The starting design was a 116-residue nanobody set against an exposed strand and the neighboring helices of caspase-6-like isoform X1 from the mussel Mytilus edulis.

Target sequence: MANQDEVDASHYKGEENTKSVPITHEIESNSGSANIAKVHLKQANYAISSVTAVIIDNETFESDLNLPDRKGSNVDSSSLFQSFQELGFETDLLNDATYDDMEEKFKDIKNDSEQLEKTGCLIVAILTHGEEDTVYLTDKSIKIKKVMSFFNAENCPELILKPKIFIFQAC

Starting nanobody: QVQLVESGGGLVQPRGSLRLSCAASGFTFIYQRMSWYRQAPGKEREMVSTISSSGRRTNYSDSVKGRFTISRDNAKNTVYLHMNSLKPEDTAVYYCNAKNGSKSPWGQGTQVTVSS

Predicted complex (target, then binder):
Amino acid sequence: MANQDEVDASHYKGEENTKSVPITHEIESNSGSANIAKVHLKQANYAISSVTAVIIDNETFESDLNLPDRKGSNVDSSSLFQSFQELGFETDLLNDATYDDMEEKFKDIKNDSEQLEKTGCLIVAILTHGEEDTVYLTDKSIKIKKVMSFFNAENCPELILKPKIFIFQAC
Amino acid sequence: QVQLVESGGGLVQPRGSLRLSCAASGFTFIYQRMSWYRQAPGKEREMVSTISSSGRRTNYSDSVKGRFTISRDNAKNTVYLHMNSLKPEDTAVYYCNAKNGSKSPWGQGTQVTVSS
């Protein structure tokens, strides 16, 4: 086996930026039609301590939002959850999250210092209704930039220089 | 409808042990991180311990590290708190909760009393 492509210093699991999962990692682009970038693997004890993941799947919404139910959404979210668990990610799934539910979950993640120290990558996947730059929680809409800001350097210094992957599947 | 039923509390002497149980229903238990909380009289409810959905990661407040162990049985939709070396300061009502995206009612909890 060729020495140069045997192992790169990358972690075999956690640095793969979702290329083994059919999920885009960018909010506005469906860049998922792309060639999988070549991965340089190095024969070494490459380890990512863990991946922390949260999946939010909103099927039903408060009536004043006038949004239809996303019937069958649990098929996608269950499949994603299973894939993350098989990859060894520490994964939670929230069904029908309000803004307060999401904020509380994000706070719990940020306050779990032992888990964050071991975390090499954060994944936040939100499957819901959405528009150009917004997604819906069950009780209100929120800007996608606001969602991502919960984990920026100011609001989560523990994740500075660690990959943060936001997956928005919005219709 | 989400239900969380805590049990296993009681009166115990200092340095004693108890095992708390929480039976969960009304949501998909295996998707959720589970936590134990406690509330002493006149105090705010505080987190005691958490366990990941897989059971492979746990966290503990500093006040209980090394004395309490959280575990779960996903086949029975049950989370446990094994409490050892109990102190009078551990006296409280203990609750479990998942915060699974719908507001989950708190159960009645289970009273733990550590007397001298």
């Amino acid at each position: 086996m060729a020495n140069q492509d045997e192992v790169d210093a990358s972690h075999y699991k956690g640095e793969e930026n979702t290329k083994s999962v059919p999920i885009t990692h960018e909010i506005e682009s469906n860049s998922g039609s792309a060639n999988i970038a070549k991965v340089h693997l190095k024969q070494a004890n490459y380890a990512i301590s863990s991946v922390t993941a949260v999946i939010i799947d909103n099927e039903t919404f408060e009536s004043d939002l006038n949004l239809p139910d996303r019937k069958g959404s649990n098929v996608d979210s269950s499949s994603l959850f299973q894939s993350f668990q098989e990859l060894g990610f520490e994964t939670d799934l929230l069904n029908d999250a309000t803004y307060d539910d999401m904020e509380e979950k994000f706070k719990d993640i940020k306050n779990d210092s032992e888990q964050l120290e071991k975390t090499g990558c954060l994944i936040v996947a939100i499957l819901t209704h959405g528009e150009e730059d917004t997604v819906y929680l069950t009780d209100k809409s929120i800007k996608i930039k606001k969602v991502m800001s919960f984990f920026n350097a100011e609001n989560c210094p523990e994740l500075i220089l660690k990959p943060k992957i936001f997956i928005f599947q919005a219709c | 409808q989400v239900q969380l039923v805590e049990s296993g509390g009681g009166l115990v002497q200092p340095r004693g042990s108890l095992r708390l149980s929480c039976a969960a229903s009304g949501f998909t238990f295996i998707y959720q991180r589970m936590s134990w909380y406690r509330q002493a009289p006149g105090k705010e409810r505080e987190m005691v311990s958490t366990i990941s959905s897989s059971g492979r990661r746990t966290n503990y407040s500093d006040s209980v590290k090394g004395r309490f162990t959280i575990s779960r049985d996903n086949a029975k939709n049950t989370v446990y708190l094994h409490m050892n070396s109990l102190k009078p300061e551990d006296t409280a009502v203990y609750y479990c909760n998942a915060k699974n995206g719908s507001k989950s009612p708190w159960g009645q909890g289970t009273q733990v009393t550590v007397s001298s």

All structures here were generated by modelling, and every effect on binding is a prediction drawn from them, not a measurement. Numbering runs sequentially along each chain, without an antibody scheme.

In CDR1, the binder's Tyr31 lay against the target's Ser78, Phe81 and Leu93, pairing backbone to backbone with Leu93. Gln32 also bonded to that backbone, and Arg33 formed salt bridges with the target's Asp92 and Asp112. In CDR2, Ser52, Ser53, Arg56, Arg57 and Asn59 made hydrogen bonds from the target's Gln85 across to Gln115. In CDR3, Lys99 paired with the target's Glu104. Each step applied several swaps to the reference, the best design so far. Swaps always refer to the binder.

Step 1, S53K with N59K, was predicted to be harmful. Ser53 had hydrogen-bonded to the target's Gln85 and Thr91 backbone, and Asn59 to its Asp112. No reliable pose emerged. Lysine might seem suited to an acidic surface, but it may have been too long to replace these short-range bonds.

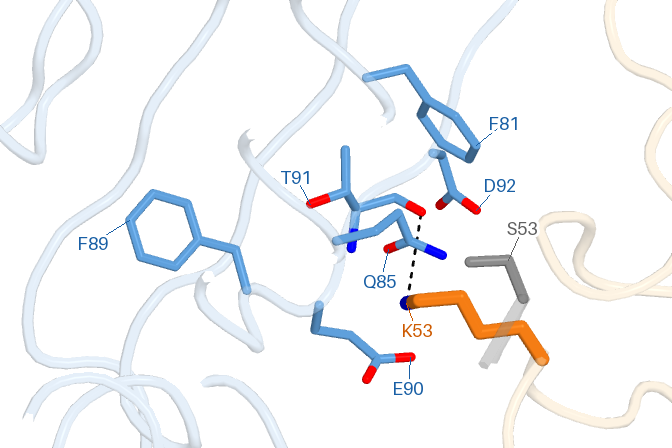
S53K near the target's Gln85, Thr91 and Asp92, with the old side chain gray, the new one orange and target residues blue. Here and below, any dashes link polar atoms that lie close in one sampled model; the text follows the consensus of the predictions, so the two can differ.

Step 2 combined Y31D, T58Y and G101I and gave a poorer predicted binder, with no dependable placement. Thr58 and Gly101 had contributed little contact. The likeliest cost was trading the Tyr31 ring for a charge beside the target's hydrophobic Phe81 and Leu93.

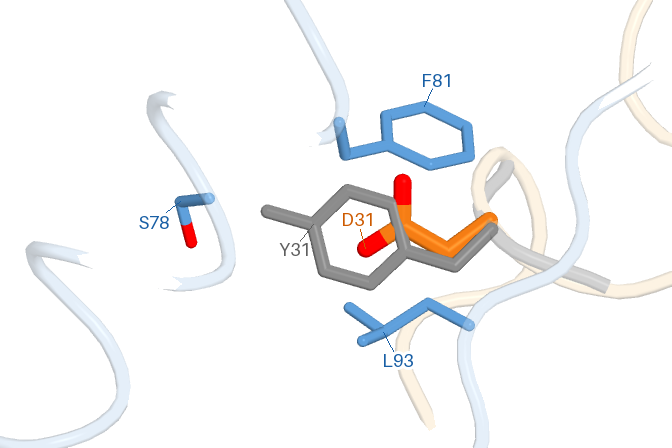
Y31D, laid onto the earlier pose, by the target's Ser78, Phe81 and Leu93.

In step 3, S53G, N59F and N100H were computed to be unfavorable. Glycine and phenylalanine could not supply the side-chain hydrogen bonds of Ser53 and Asn59, while Asn100 had only grazed the target's Leu94 and Asn95. The pose was uncertain, leaving the cause open.

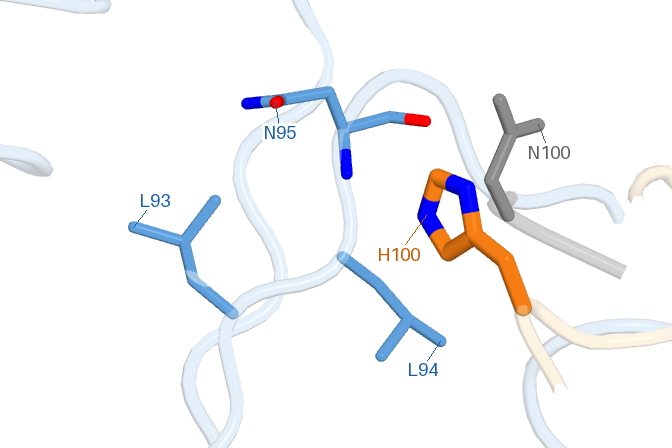
N100H beside the target's Leu93, Leu94 and Asn95.

Step 4 made I30N, Y31D, K99L and G101M, a set predicted to be harmful. It made CDR1 more polar near the target's Phe81 and removed the charge that had paired with its Glu104. Either change could explain why the binder found no clear position.

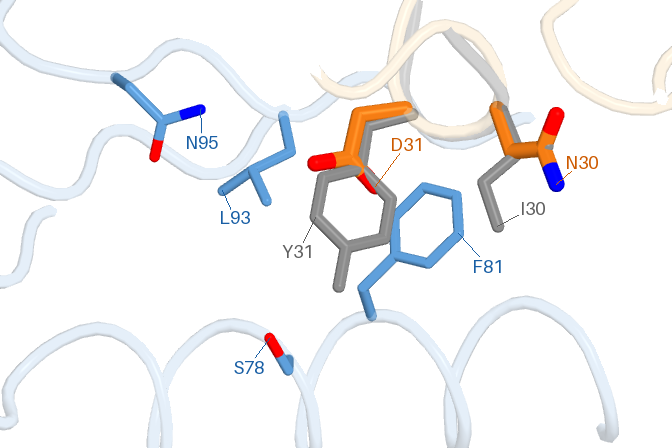
Y31D and I30N, laid onto the earlier pose, near the target's Phe81 and Leu93.

I30L, Y31N and S102N, in step 5, yielded a poorer predicted binder. Ile30 and Ser102 had been marginal contacts, so suspicion fell on position 31, where even an uncharged polar residue would cover Phe81 and Leu93 poorly. There was no trustworthy pose to confirm this.

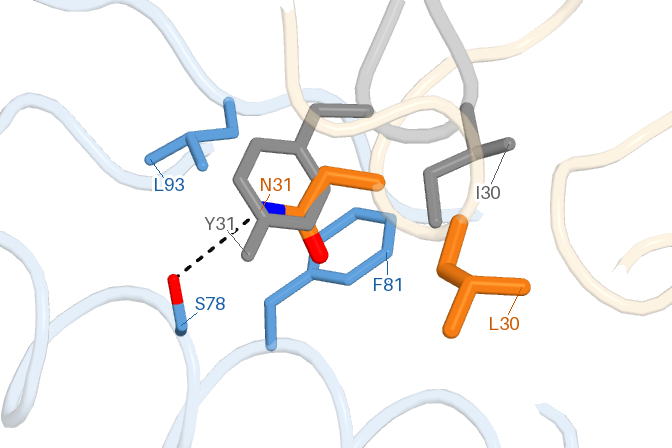
Y31N and I30L facing the target's Ser78, Phe81 and Leu93.

Step 6 paired I30M with S53T and was computed to be favorable. Ile30 had only brushed the target's Phe81, whereas the longer, flexible Met30 packed against it. Thr53 kept serine's hydrogen bonds and added contact with the target's Asp92. Closer packing at either site may have helped, and both swaps entered the reference.

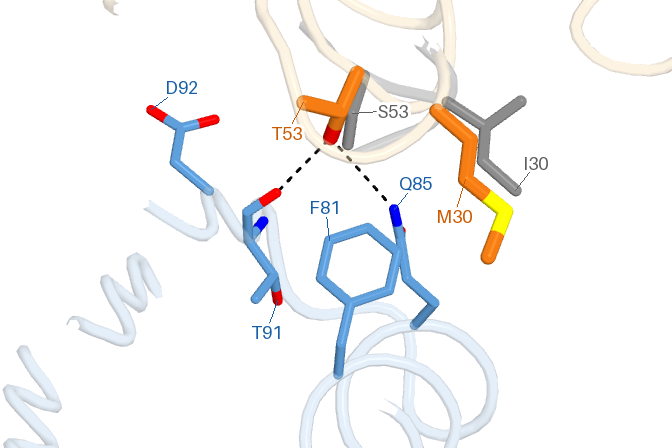
S53T and I30M with the target's Phe81, Gln85, Thr91 and Asp92.

Step 7 brought M30R, R57V, K99R and S104T, together predicted to be harmful. The model could not place this variant with confidence. Arginine put a charge where Met30 had met Phe81, and valine could not reproduce Arg57's salt bridge to the target's Asp112 or its hydrogen bond to Gln115. Lys99 and Ser104 had made little or no contact.

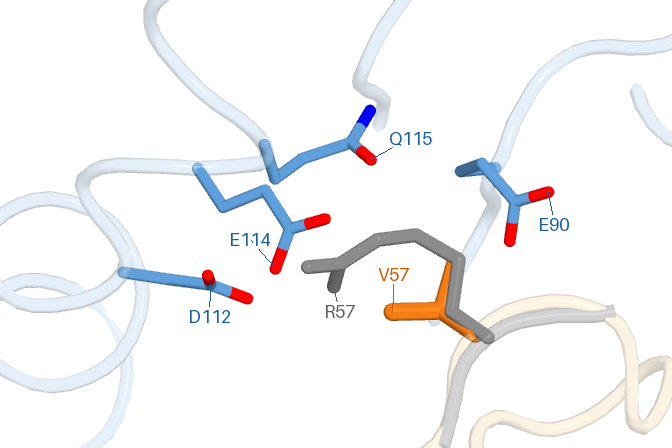
R57V, laid onto the earlier pose, near the target's Glu90, Asp112 and Gln115.

With M30I, Y31K and S54L, step 8 produced a much poorer predicted binder and no settled pose. Both CDR1 residues that had covered Phe81 were replaced, one by a charged residue. Leucine also added bulk where Ser54 had skimmed the target's Gln85 and Glu90.

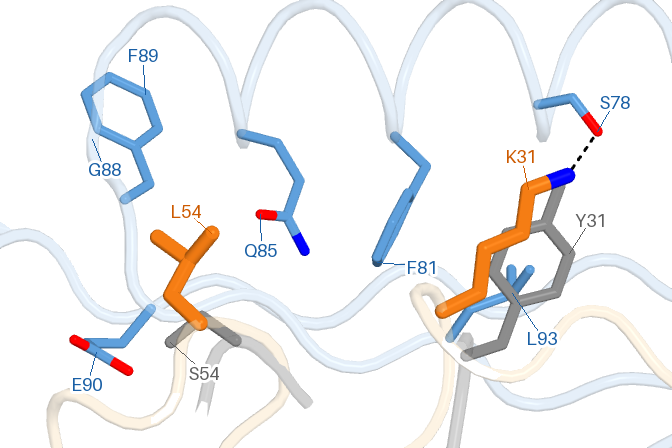
Y31K and S54L near the target's Phe81, Gln85, Glu90 and Leu93.

The swaps of step 9, R33H, N59L and S102Q, were computed to be unfavorable. His33 kept Arg33's packing on the target's Asp92, gained a hydrogen bond to it, and removed a like charge near its Lys105. Leu59 lost a faint contact with Asp112 and Glu114, and position 102 stayed unengaged. These contacts do not explain the decline.

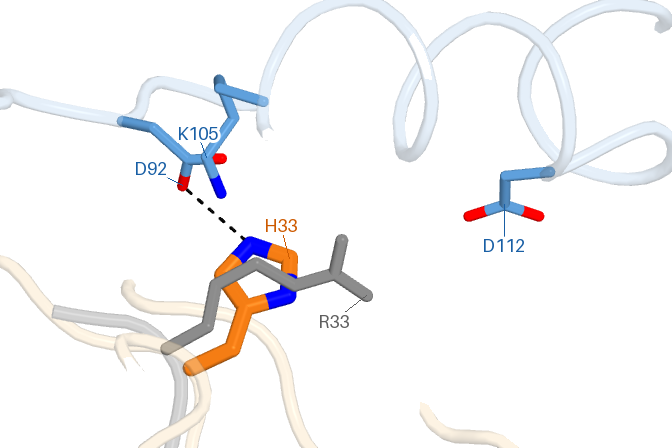
R33H among the target's Asp92, Lys105 and Asp112.

Step 10, Y31F with K99R, was predicted to be very harmful. Tyr31 had packed on Phe81 and Leu93, and Lys99 had only just reached the target's Asp108. Both swaps were conservative, yet no credible pose remained, and the old contacts offer no clear reason.

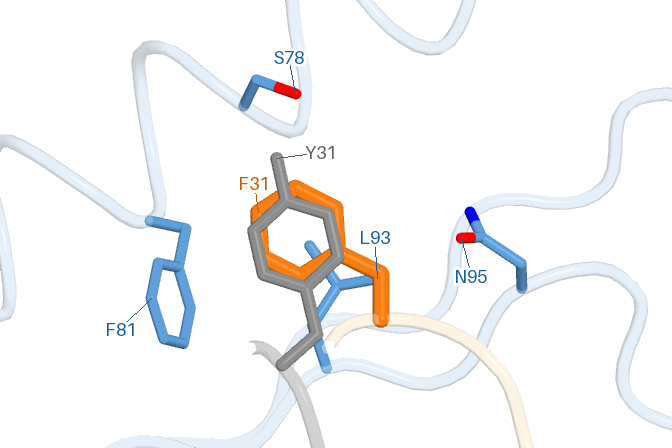
Y31F beside the target's Ser78, Phe81, Leu93 and Asn95.

In step 11, M30I, S54L and N100S were computed to be strongly unfavorable, with the pose unresolved. They replaced Met30 against Phe81 and shortened Asn100, which had rested on the target's Lys105. Step 8 shared M30I and S54L, suggesting that this pair was costly without separating its members.

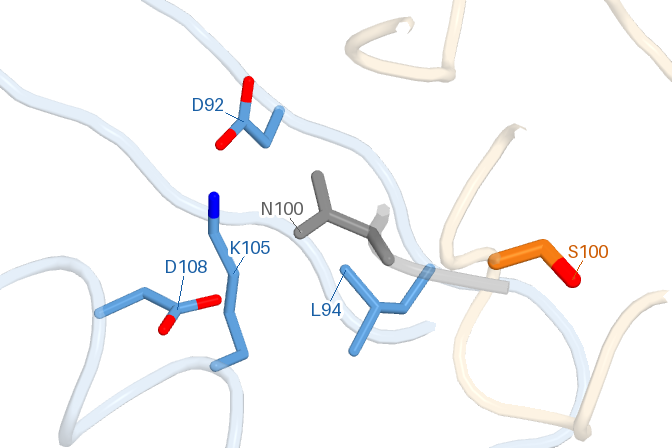
N100S, laid onto the earlier pose, near the target's Leu94, Lys105 and Asp108.

Step 12 introduced R57Y, N59R and N100D and gave a far better predicted binder. Tyr57 gave up arginine's polar bonds but packed on the target's Glu90, Gln115 and Lys118, whose long side chains offer a ring some nonpolar surface. Arg59 took over the salt bridge to Asp112, while Asp100 left Lys105 and merely grazed Glu104. Nearby, the binder's Ser52 and Thr53 engaged Glu90 more closely, and Arg33 bonded to Gln115. All three swaps were carried forward.

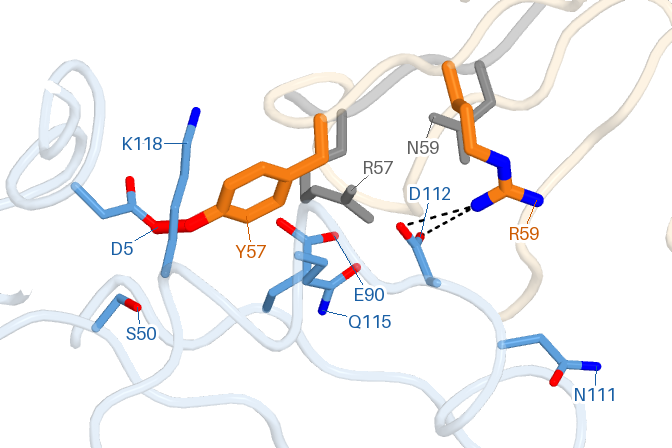
R57Y and N59R with the target's Glu90, Asp112, Gln115 and Lys118.

M30L, Y31L and K103R, in step 13, were predicted to be harmless but no improvement, so the reference stood. In a different pose, both leucines packed on Phe81, and Leu31 still touched Leu93, though its backbone now bonded to the target's Asn95. Arg103 paired with the target's Asp96, where Lys103 had paired with Asp101. Nonpolar cover of this patch apparently did not require tyrosine.

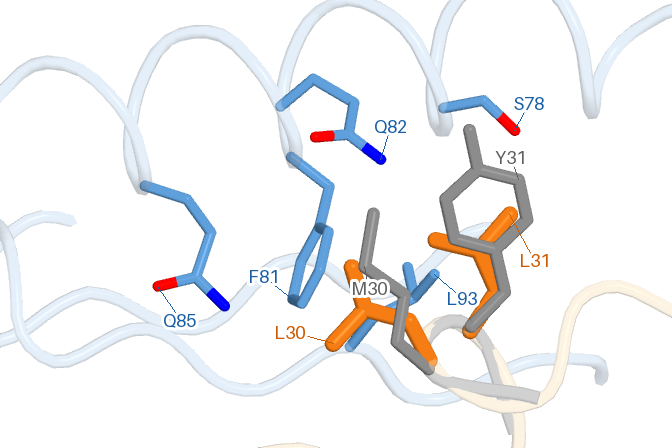
Y31L and M30L near the target's Ser78, Phe81 and Leu93, with the old binder laid onto the new pose.

Step 14 tried S52W, T58A and K99R, which were computed to be about neutral and were not kept. The pose changed: Trp52 lay on the target's Asp92 and Leu94 in place of serine's bond to Glu90. Arg99 gained packing on Asn95 and a salt bridge to Asp96, and Ala58 made no steady contact. The new interactions may simply have offset the old.

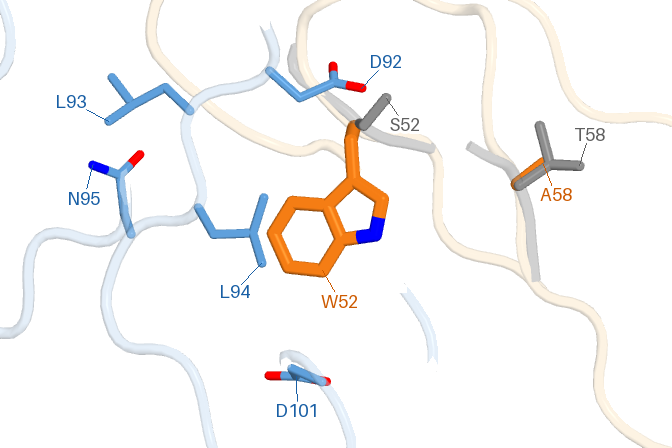
S52W and T58A with the target's Asp92, Leu94 and Asn95, the old binder laid onto the new pose.

A poorer predicted binder came from T53V, S54G and Y57F in step 15. Each swap removed a hydroxyl, and those of Thr53 and Ser54 had been positioned by the target's Glu90, to which both residues bonded. The binder shifted, bringing Val53 to Phe81 and Leu93, the Gly54 backbone to Asp92, and Phe57 to Leu94, Asp101, Glu104 and Lys105. Losing the Glu90 bonds plausibly unseated CDR2.

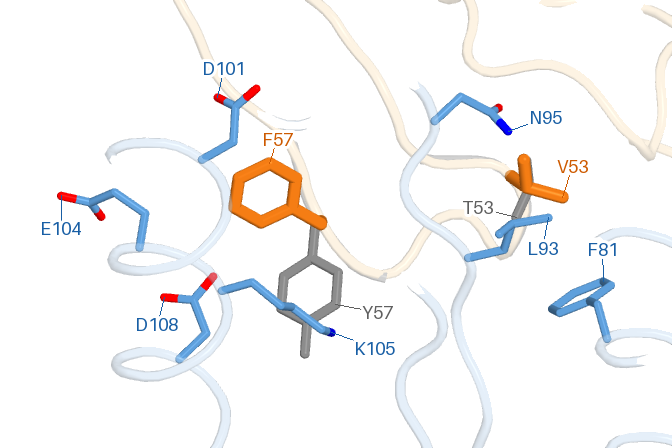
Y57F and T53V near the target's Phe81, Leu93, Glu104 and Lys105, with the old binder laid onto the new pose.

Step 16, comprising M30V, S52Y and S54F, was predicted to be harmful. In another altered pose, the rings replacing the Glu90-binding serines went elsewhere, Tyr52 to the target's Leu94 and Phe54 to Ser78, Phe81 and Leu93. Val30 lost steady contact. The added aromatic packing seemingly did not repay these losses.

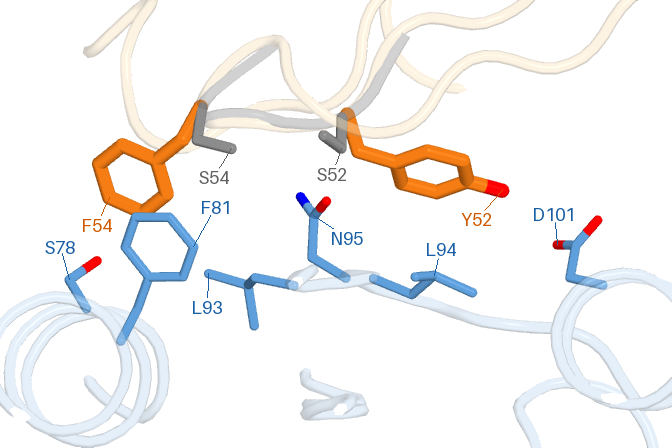
S54F and S52Y by the target's Phe81, Leu93 and Leu94, with the old binder laid onto the new pose.

Step 17 made Q32H, T53S, R59N and D100N and was predicted to be helpful. His32 lost glutamine's bond to the Leu93 backbone, Asn59 lost the Asp112 salt bridge, and Asn100 barely reached Leu94. Ser53 kept a backbone bond to Glu90 and hydrogen-bonded to Asp92. The gain may have come from elsewhere, since the binder's Arg33 now bonded to the target's Asp108 backbone, and Lys99 engaged Lys105 and formed a salt bridge with Asp108. This variant became the reference.

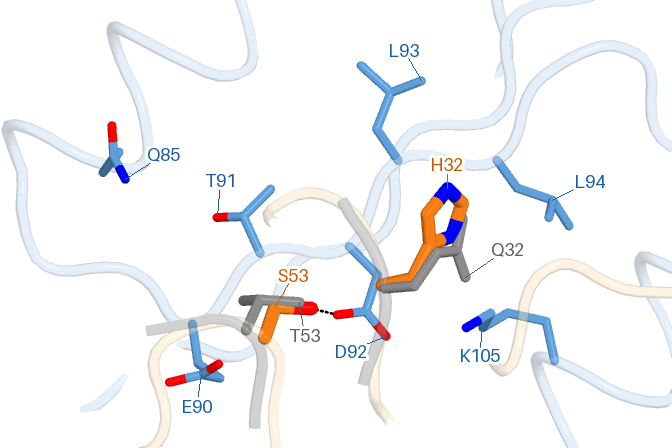
T53S and Q32H along the target's Glu90, Thr91, Asp92, Leu93 and Leu94.

That design was the best overall, a far better predicted binder than the start, with a confidently modelled interface. Positions 53, 59 and 100 had returned to their original residues, leaving only I30M, Q32H and R57Y, none of which was tested alone.

Final nanobody: QVQLVESGGGLVQPRGSLRLSCAASGFTFMYHRMSWYRQAPGKEREMVSTISSSGRYTNYSDSVKGRFTISRDNAKNTVYLHMNSLKPEDTAVYYCNAKNGSKSPWGQGTQVTVSS

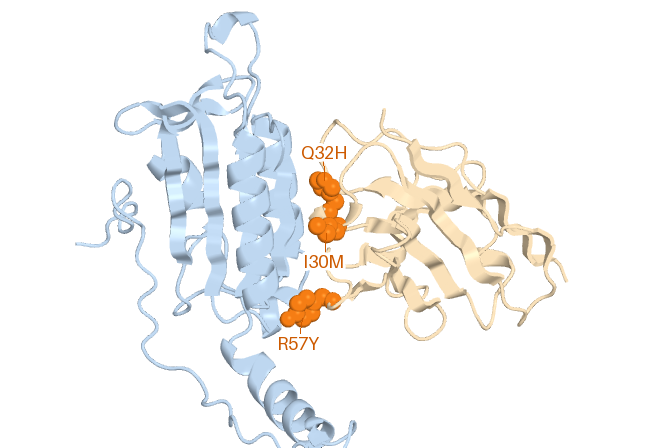
The whole final complex, with the target pale blue, the binder pale orange and side chains that differ from the start as orange spheres.

The predictions favor a binder that covers the target's Phe81 and Leu93 with nonpolar surface, here Met30 and Tyr31, while pairing with the Leu93 backbone. They favor small hydroxyl side chains at positions 52 to 54 around the target's Glu90 and Asp92, with Arg56 bridging to Glu90 and a tyrosine at 57 lying across Glu90, Gln115 and Lys118. Positive charges suit the remaining acidic sites: Arg33 at Asp112, Lys99 at Asp108 and Lys103 at Asp101, which Ser102 also bonds. Although the swaps always came in groups, the predictions argue against charged or small polar residues at positions 30 and 31, and against bulky or hydroxyl-free replacements at 53 and 54.